Biochemist: The target is a SiaC family regulatory phosphoprotein domain-containing protein from Rhodospirillales.

Target sequence: MEPIKLAGTSSHPEIDFDFDANRFFIGGYSYPENVKTFYDPVIDPLNQHLRGLSGATIEFRFAFNYFHSSTAQVLYSLFDRLDNCADAGNTVSIIWLHQADDEDMQEMGADFGDDLDHASFVTQVIEED

Starting binder: GEALKAEVIRLIGEDAKVAAEKIKAAKSEEEANKIGSDFAAKSKKRVDQVPNVDEAFIDALLDMLRAVLKKNLPKDQQRKVMKNFVLTVFQ

Predicted complex (target, then binder):
Amino acid sequence: MEPIKLAGTSSHPEIDFDFDANRFFIGGYSYPENVKTFYDPVIDPLNQHLRGLSGATIEFRFAFNYFHSSTAQVLYSLFDRLDNCADAGNTVSIIWLHQADDEDMQEMGADFGDDLDHASFVTQVIEED
Amino acid sequence: GEALKAEVIRLIGEDAKVAAEKIKAAKSEEEANKIGSDFAAKSKKRVDQVPNVDEAFIDALLDMLRAVLKKNLPKDQQRKVMKNFVLTVFQ
Repeated sequence: MEPIKLAGTSSHPEIDFDFDANRFFIGGYSYPENVKTFYDPVIDPLNQHLRGLSGATIEFRFAFNYFHSSTAQVLYSLFDRLDNCADAGNTVSIIWLHQADDEDMQEMGADFGDDLDHASFVTQVIEED
Repeated sequence: GEALKAEVIRLIGEDAKVAAEKIKAAKSEEEANKIGSDFAAKSKKRVDQVPNVDEAFIDALLDMLRAVLKKNLPKDQQRKVMKNFVLTVFQ
């Protein structure tokens, strides 16, 4: 499947989906004018890819600076699908990156991660020198 | 229009307070989960009455719900109720 790469803007996240490597990234700002219109074109191919996997190793990184509450629609569904992927015999690692001083973003990530039964989850501080 | 959206948000907020009290009194996790599911289903019926569900409405509703749950429930129950609500009402 062809990779999906979208540059981030002030209102839409950066997307970097490498299906051959099973490495996925969403980061930046998320308050699109319509959540489904922005996310469906990138999430639908991802879901199709994940459904076909067995014995794979998947890494998914999130690095949001900010997102509107409506983005939770995408995140709850995506975390469930990643957990189901892990349940289906894959090794799924989810890394929630946040700024060191952003406790709210850390807590939001941890809240999504607490619902996982099969995928591994960690929060990580974004390292800046 | 806008009056209906505000009234729906208000009614769901009142329902959320009632649901939170019932969840705190629940005798099992299974009972608490059912209360959350019933709240989500009732909320979907209310949202279905709104003719133009836009992103501003969704954000306002979820911000209100998060605030009500934060005041009334332990964190693990806040998460479960919010997730069930979002997946029921908007999926």

All structures and binding effects here are predictions from modelled interfaces, not measurements.

What does p.Ile58Val + p.Arg79Trp do to the binder?

Structural biologist: Predicted affinity is essentially unchanged, so the starting design remains the reference. Val58 rests against target Ser70, as isoleucine does. Trp79 trades arginine's salt bridge to target Asp115 for a hydrogen bond and adds packing against Tyr76 and Phe112, perhaps an even exchange.

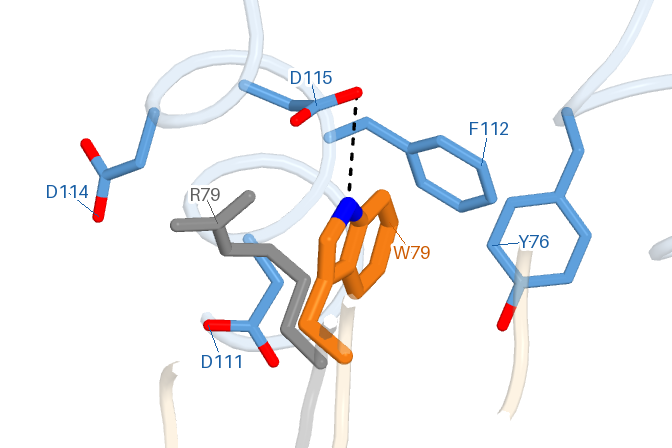
Binder p.Arg79Trp near target Tyr76, Phe112 and Asp115, with the old side chain gray, the new one orange and target residues blue. Each close-up shows one of several predicted models, with close polar atoms joined by dashes; the text counts only contacts that most of the models share.

Biochemist: And p.Leu62Thr + p.Lys83Met?

Structural biologist: A large predicted loss, with no reliable binding pose. In the reference, Leu62 lies against target Ser69, and Lys83 pairs with target Asp80 and Asp115. Methionine cannot form those salt bridges and threonine offers less nonpolar surface, so either could be responsible.

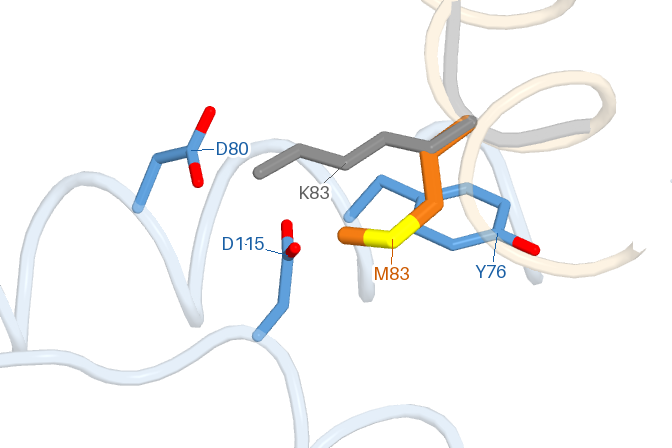
p.Lys83Met overlaid on the reference pose, beside target Tyr76, Asp80 and Asp115.

Biochemist: How about p.Glu55Ser + p.Arg79Trp?

Structural biologist: This is expected to enhance affinity, and becomes the reference. Glu55 touches target Asn34, Val35 and Ser70; the smaller serine instead hydrogen-bonds to the backbone of Pro32, Glu33 and Val35, and its own backbone bonds to Glu33. Trp79 again covers target Tyr76 and Phe112, while binder Leu62 gains target Gln73. A closer fit to the loop may help, though serine is not tested alone.

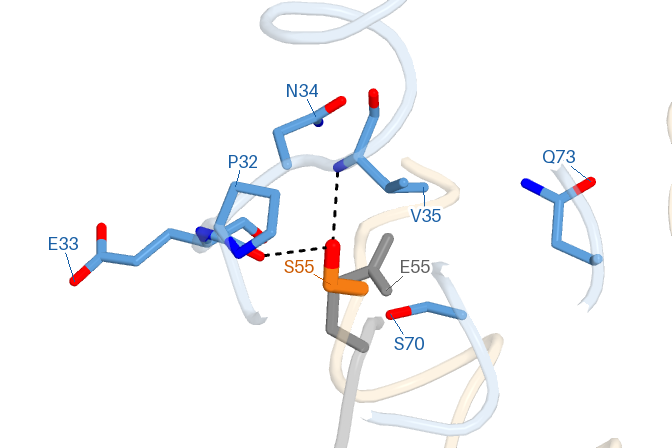
p.Glu55Ser with target Pro32, Glu33, Asn34, Val35 and Ser70.

Biochemist: What about p.Val53Ala + p.Ala56Gly + p.Leu62Asn + p.Leu87His?

Structural biologist: Predicted affinity falls sharply, and the placement is uncertain. Binder Val53 and Ala56 have little or no target contact, but Leu62 sits against target Ser69 and Gln73, and Leu87 against Ser77. Polar replacements may spoil that packing, and glycine may loosen the binder's third helix.

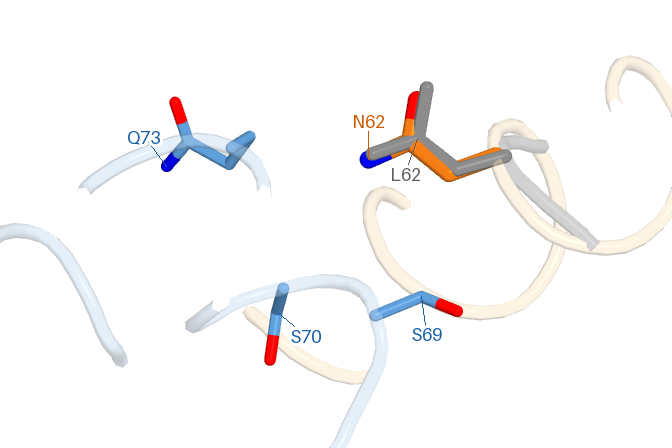
p.Leu62Asn overlaid on the reference pose, near target Ser69, Ser70 and Gln73.

Biochemist: And p.Arg66Thr + p.Lys75His + p.Trp79Phe + p.Lys83Arg?

Structural biologist: That is expected to reduce affinity. Thr66 loses the hydrogen bond to target Ser69, and His75 turns a salt bridge with target Asp111 into a hydrogen bond. Phe79 keeps the packing but lacks the ring NH to bond with Asp115, while Arg83 pairs with Asp115 but no longer Asp80. These polar losses may add up.

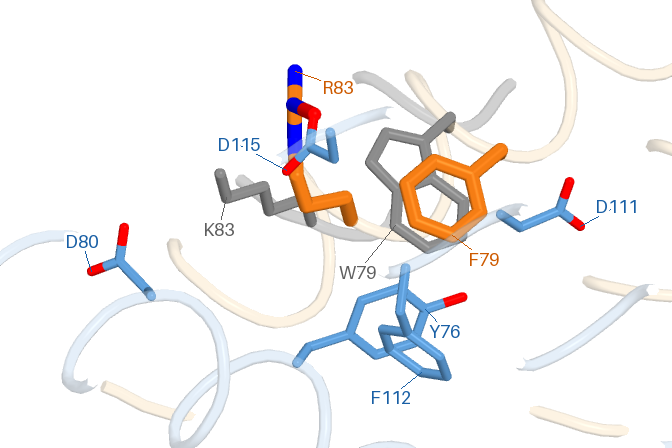
p.Trp79Phe and p.Lys83Arg with target Tyr76, Asp80, Phe112 and Asp115.

Biochemist: What comes of p.Asn52Asp + p.Ile58Val?

Structural biologist: No appreciable change is predicted, so the reference stays. Binder loop position 52 makes no lasting contact either way, and valine preserves the contact with target Ser70, suggesting that isoleucine's extra carbon is dispensable.

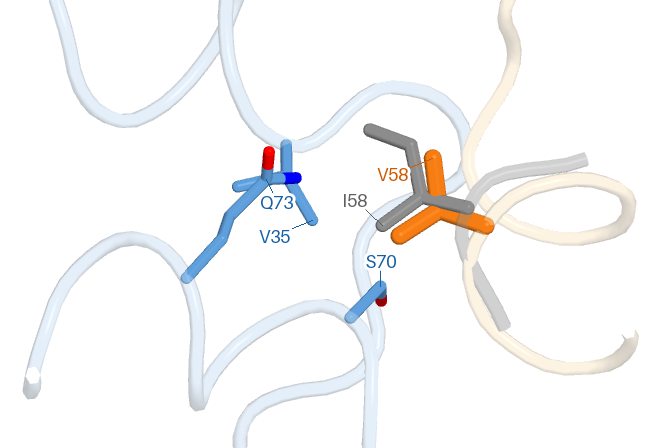
p.Ile58Val near target Val35, Ser70 and Gln73.

Biochemist: And p.Ser55Gln + p.Ile58Val + p.Trp79Arg + p.Phe90Leu?

Structural biologist: The predicted loss is large, without a dependable pose. The mutant gives up serine's fit at the target's Pro32 loop, tryptophan's packing on Tyr76 and Phe112, and the ring lying against Gln73. Val58 appears tolerated elsewhere, but the other mutations cannot be separated.

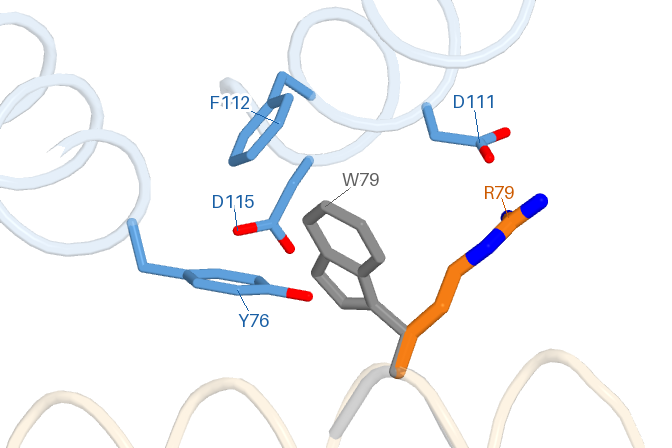
p.Trp79Arg overlaid on the reference pose, near target Tyr76, Phe112 and Asp115.

Biochemist: How does p.Asn52Gln + p.Ser55Phe + p.Asp59Leu + p.Lys75Tyr fare?

Structural biologist: It is expected to reduce affinity greatly, and no convincing complex emerges. Binder Asp59 normally hydrogen-bonds to target His68, Ser70 and the backbone of Ser69 and Ser70, which leucine's side chain cannot do. Phe55 may crowd the target loop, and Tyr75 removes the charge that pairs with Asp111.

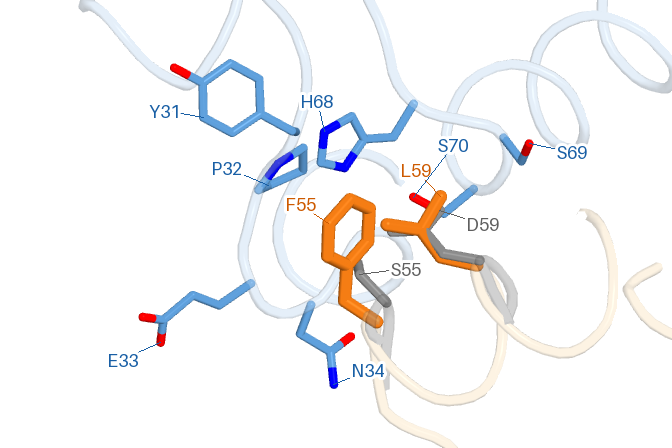
p.Ser55Phe and p.Asp59Leu overlaid on the reference pose, near target Glu33, His68 and Ser70.

Biochemist: What about p.Ser55Gln + p.Asp59Asn?

Structural biologist: A steep predicted loss, with the pose unresolved. Both stay polar, but glutamine is longer than serine, and asparagine swaps an accepting oxygen for a donor group. That may suit the backbone NH groups of target Ser69 and Ser70 poorly, though neither mutation is isolated.

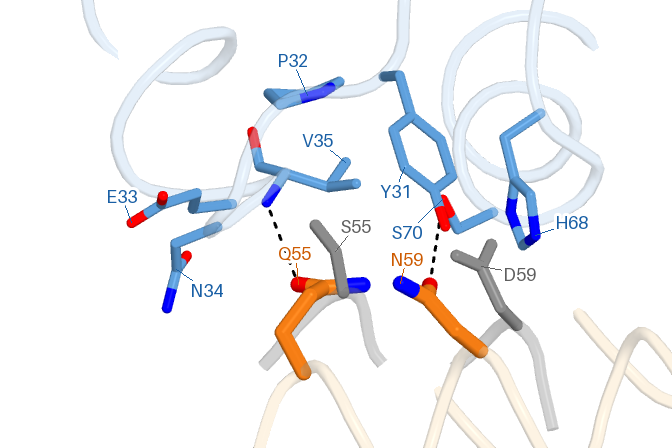
p.Ser55Gln and p.Asp59Asn near target Glu33, His68 and Ser70.

Biochemist: And p.Ile58Val + p.Leu87Asn?

Structural biologist: Expected affinity drops heavily. Val58 still meets target Ser70, but Asn87 loses leucine's packing on Ser77 and only grazes Tyr76 and Asp80. Since valine appears in mutants with no predicted change, the polar residue at 87 is the likelier cause.

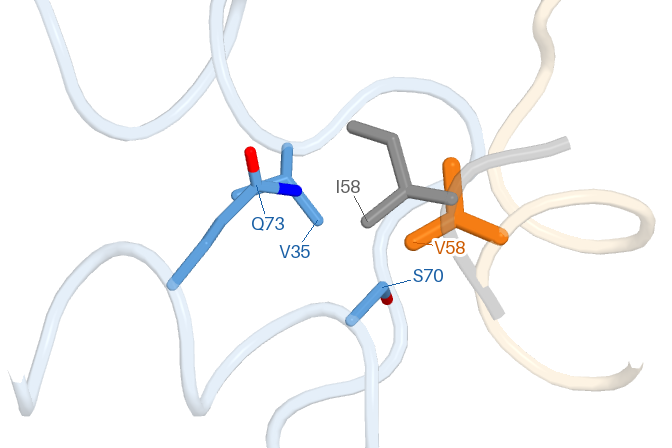
p.Ile58Val beside target Val35, Ser70 and Gln73.

Biochemist: What does p.Asp59Ala + p.Leu62Ile + p.Arg66Glu + p.Lys83Tyr give?

Structural biologist: A major predicted loss, with no trustworthy docking. The mutations remove Asp59's hydrogen-bonding group, reshape the side chain against target Ser69, reverse the charge of Arg66, which bonds to that serine, and take away lysine's partnership with target Asp80 and Asp115. Any could contribute.

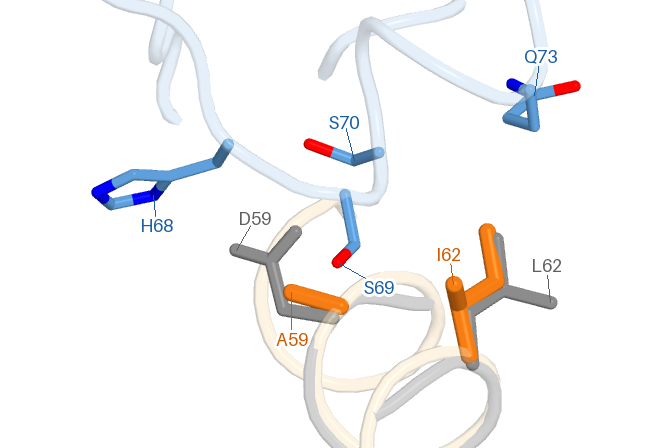
p.Asp59Ala and p.Leu62Ile overlaid on the reference pose, near target His68, Ser69 and Ser70.

Biochemist: And p.Pro51Asp + p.Ile58Val + p.Val68Ile + p.Asp76Lys?

Structural biologist: A predicted gain, and all are carried into the new reference. Only Val58 steadily touches the target, now at Gln73 as well as Ser70. Binder Leu87 picks up target Tyr76 while Leu62 loses Gln73, but those shifts also accompany p.Asn52Asp + p.Ile58Val. The contacts don't explain the gain.

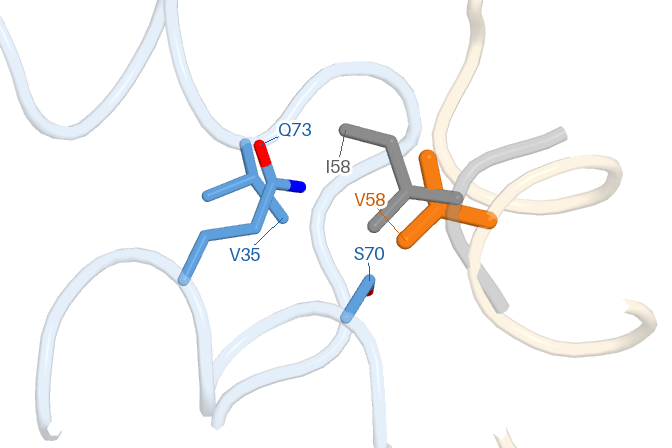
p.Ile58Val with target Val35, Ser70 and Gln73.

Biochemist: How about p.Val53Asn + p.Ser55Leu + p.Phe90Ser + p.Gln91Leu?

Structural biologist: These are expected to reduce affinity severely. Leu55 loses the bonds to the target loop, and binder Asp59 loses its bonds to target Ser69 and Ser70, suggesting that this end of the helix shifts. Ser90 hydrogen-bonds to target Gln73 in place of the ring's packing. Positions 53 and 91 make little contact before or after.

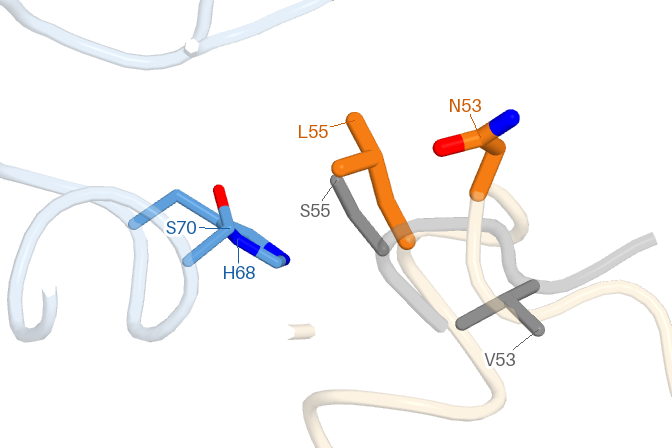
p.Ser55Leu and p.Val53Asn near target His68 and Ser70, with the old binder overlaid on the new pose.

Biochemist: And p.Lys17Asp + p.Ala60Pro?

Structural biologist: This pair is expected to enhance affinity, and joins the reference. Neither position, in the binder's first and third helices, holds a target contact. Binder Ser55 exchanges its bond to target Val35 for one to Ser70. Proline might adjust the helix beside Asp59, but the cause is unclear.

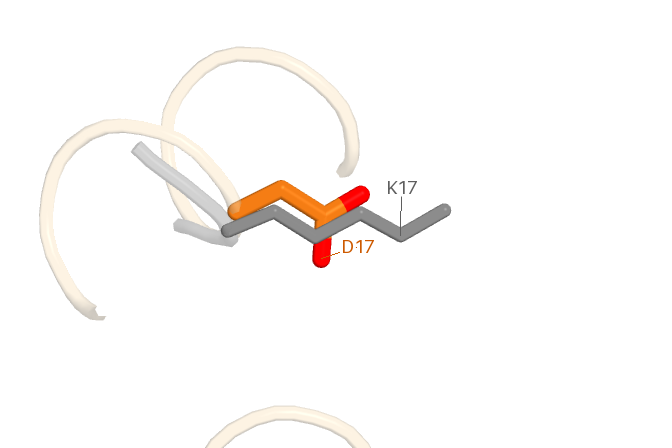
Close-up of binder p.Lys17Asp, with no target residue near enough to draw.

Biochemist: What about p.Lys75Pro + p.Lys83Leu + p.Val86Gln + p.Phe90Gln?

Structural biologist: The predicted loss is substantial, and the binder finds no clear placement. Its fourth helix loses the lysines that pair with target Glu107, Asp111, Asp80 and Asp115, while polar glutamines replace the nonpolar groups against Gln73 and Tyr76. Both changes plausibly matter.

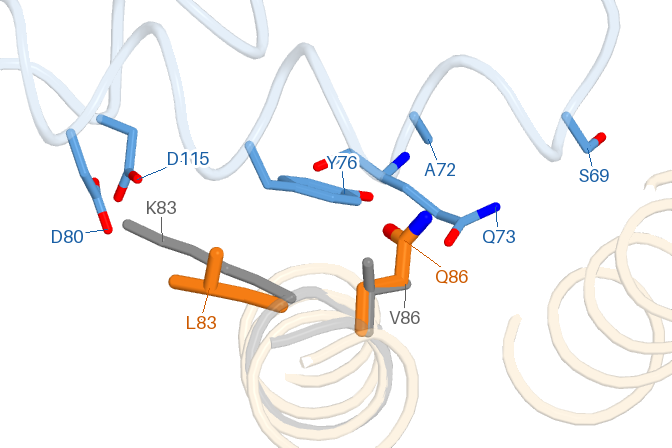
p.Lys83Leu and p.Val86Gln overlaid on the reference pose, near target Gln73, Tyr76, Asp80 and Asp115.

Biochemist: And p.Val53Phe + p.Phe90Glu?

Structural biologist: Affinity is expected to fall a long way. Phe53 only brushes target Asn34, as valine does. Glu90 merely skims target Lys36 and Gln73, and binder Trp79 loses its bond to target Asp115. Losing the ring's packing on Gln73 seems the likelier explanation.

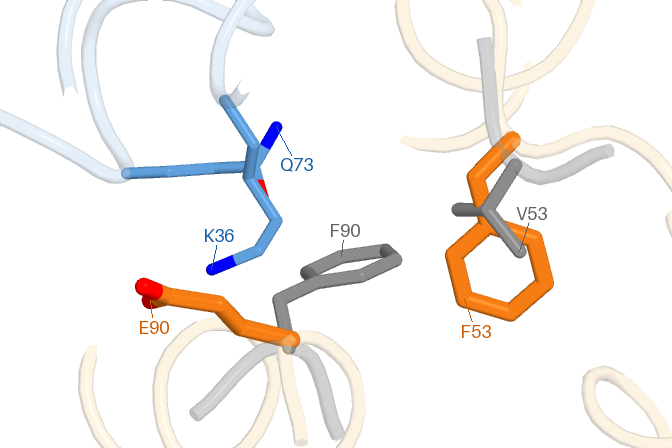
p.Phe90Glu and p.Val53Phe, with target Lys36 and Gln73.

Biochemist: What follows from p.Met82Tyr + p.Val86Ala?

Structural biologist: A large predicted loss, with no credible pose. Both original residues lean on target Tyr76, and Val86 also meets Gln73. Rigid tyrosine may not fit where flexible methionine does, and alanine may leave a gap.

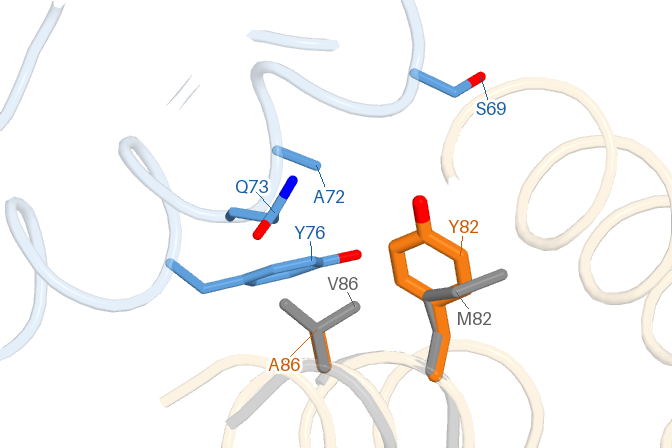
p.Met82Tyr and p.Val86Ala overlaid on the reference pose, near target Gln73 and Tyr76.

Biochemist: And p.Lys75Arg + p.Phe90His?

Structural biologist: That is expected to reduce affinity greatly. Arg75 keeps the salt bridges to target Glu107 and Asp111, and His90 still lies against Gln73, adding a backbone hydrogen bond, though binder Trp79 loses its bond to target Asp115. Histidine's polarity may be unwelcome, but the contacts hardly account for so large a drop.

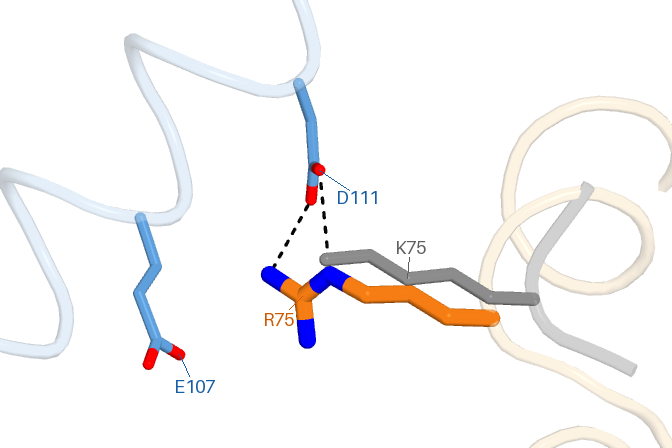
p.Lys75Arg with target Glu107 and Asp111.

Biochemist: Which design comes out best, and what does this target want?

Structural biologist: The best carries p.Lys17Asp + p.Pro51Asp + p.Glu55Ser + p.Ile58Val + p.Ala60Pro + p.Val68Ile + p.Asp76Lys + p.Arg79Trp, a large predicted gain over the start, with a confidently modelled interface.

Final binder: GEALKAEVIRLIGEDADVAAEKIKAAKSEEEANKIGSDFAAKSKKRVDQVDNVDSAFVDPLLDMLRAILKKNLPKKQQWKVMKNFVLTVFQ

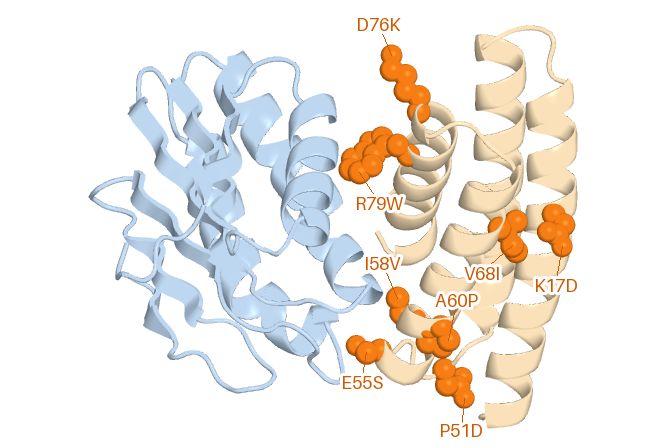
The final complex, with the target pale blue, the binder pale orange and side chains differing from the start as orange spheres.

On the binder's third helix, the predictions favor a small hydrogen-bonding serine at 55 against the target's Pro32–Glu33 loop, and aspartate at 59 for target His68, Ser69 and Ser70. Valine or isoleucine suits 58, while Leu62, Asp63 and Arg66 surround target Ser69.

On the fourth helix, they favor nonpolar Trp79, Met82, Val86, Leu87 and Phe90 over target Gln73, Tyr76, Ser77 and Phe112, with lysines at 75 and 83 facing the target's acidic residues.

They disfavor bulk at 55, loss of the carboxylate at 59 or the charge at 83, and polar residues at 62, 87 or 90, although all these preferences are inferred from mutations made in combination.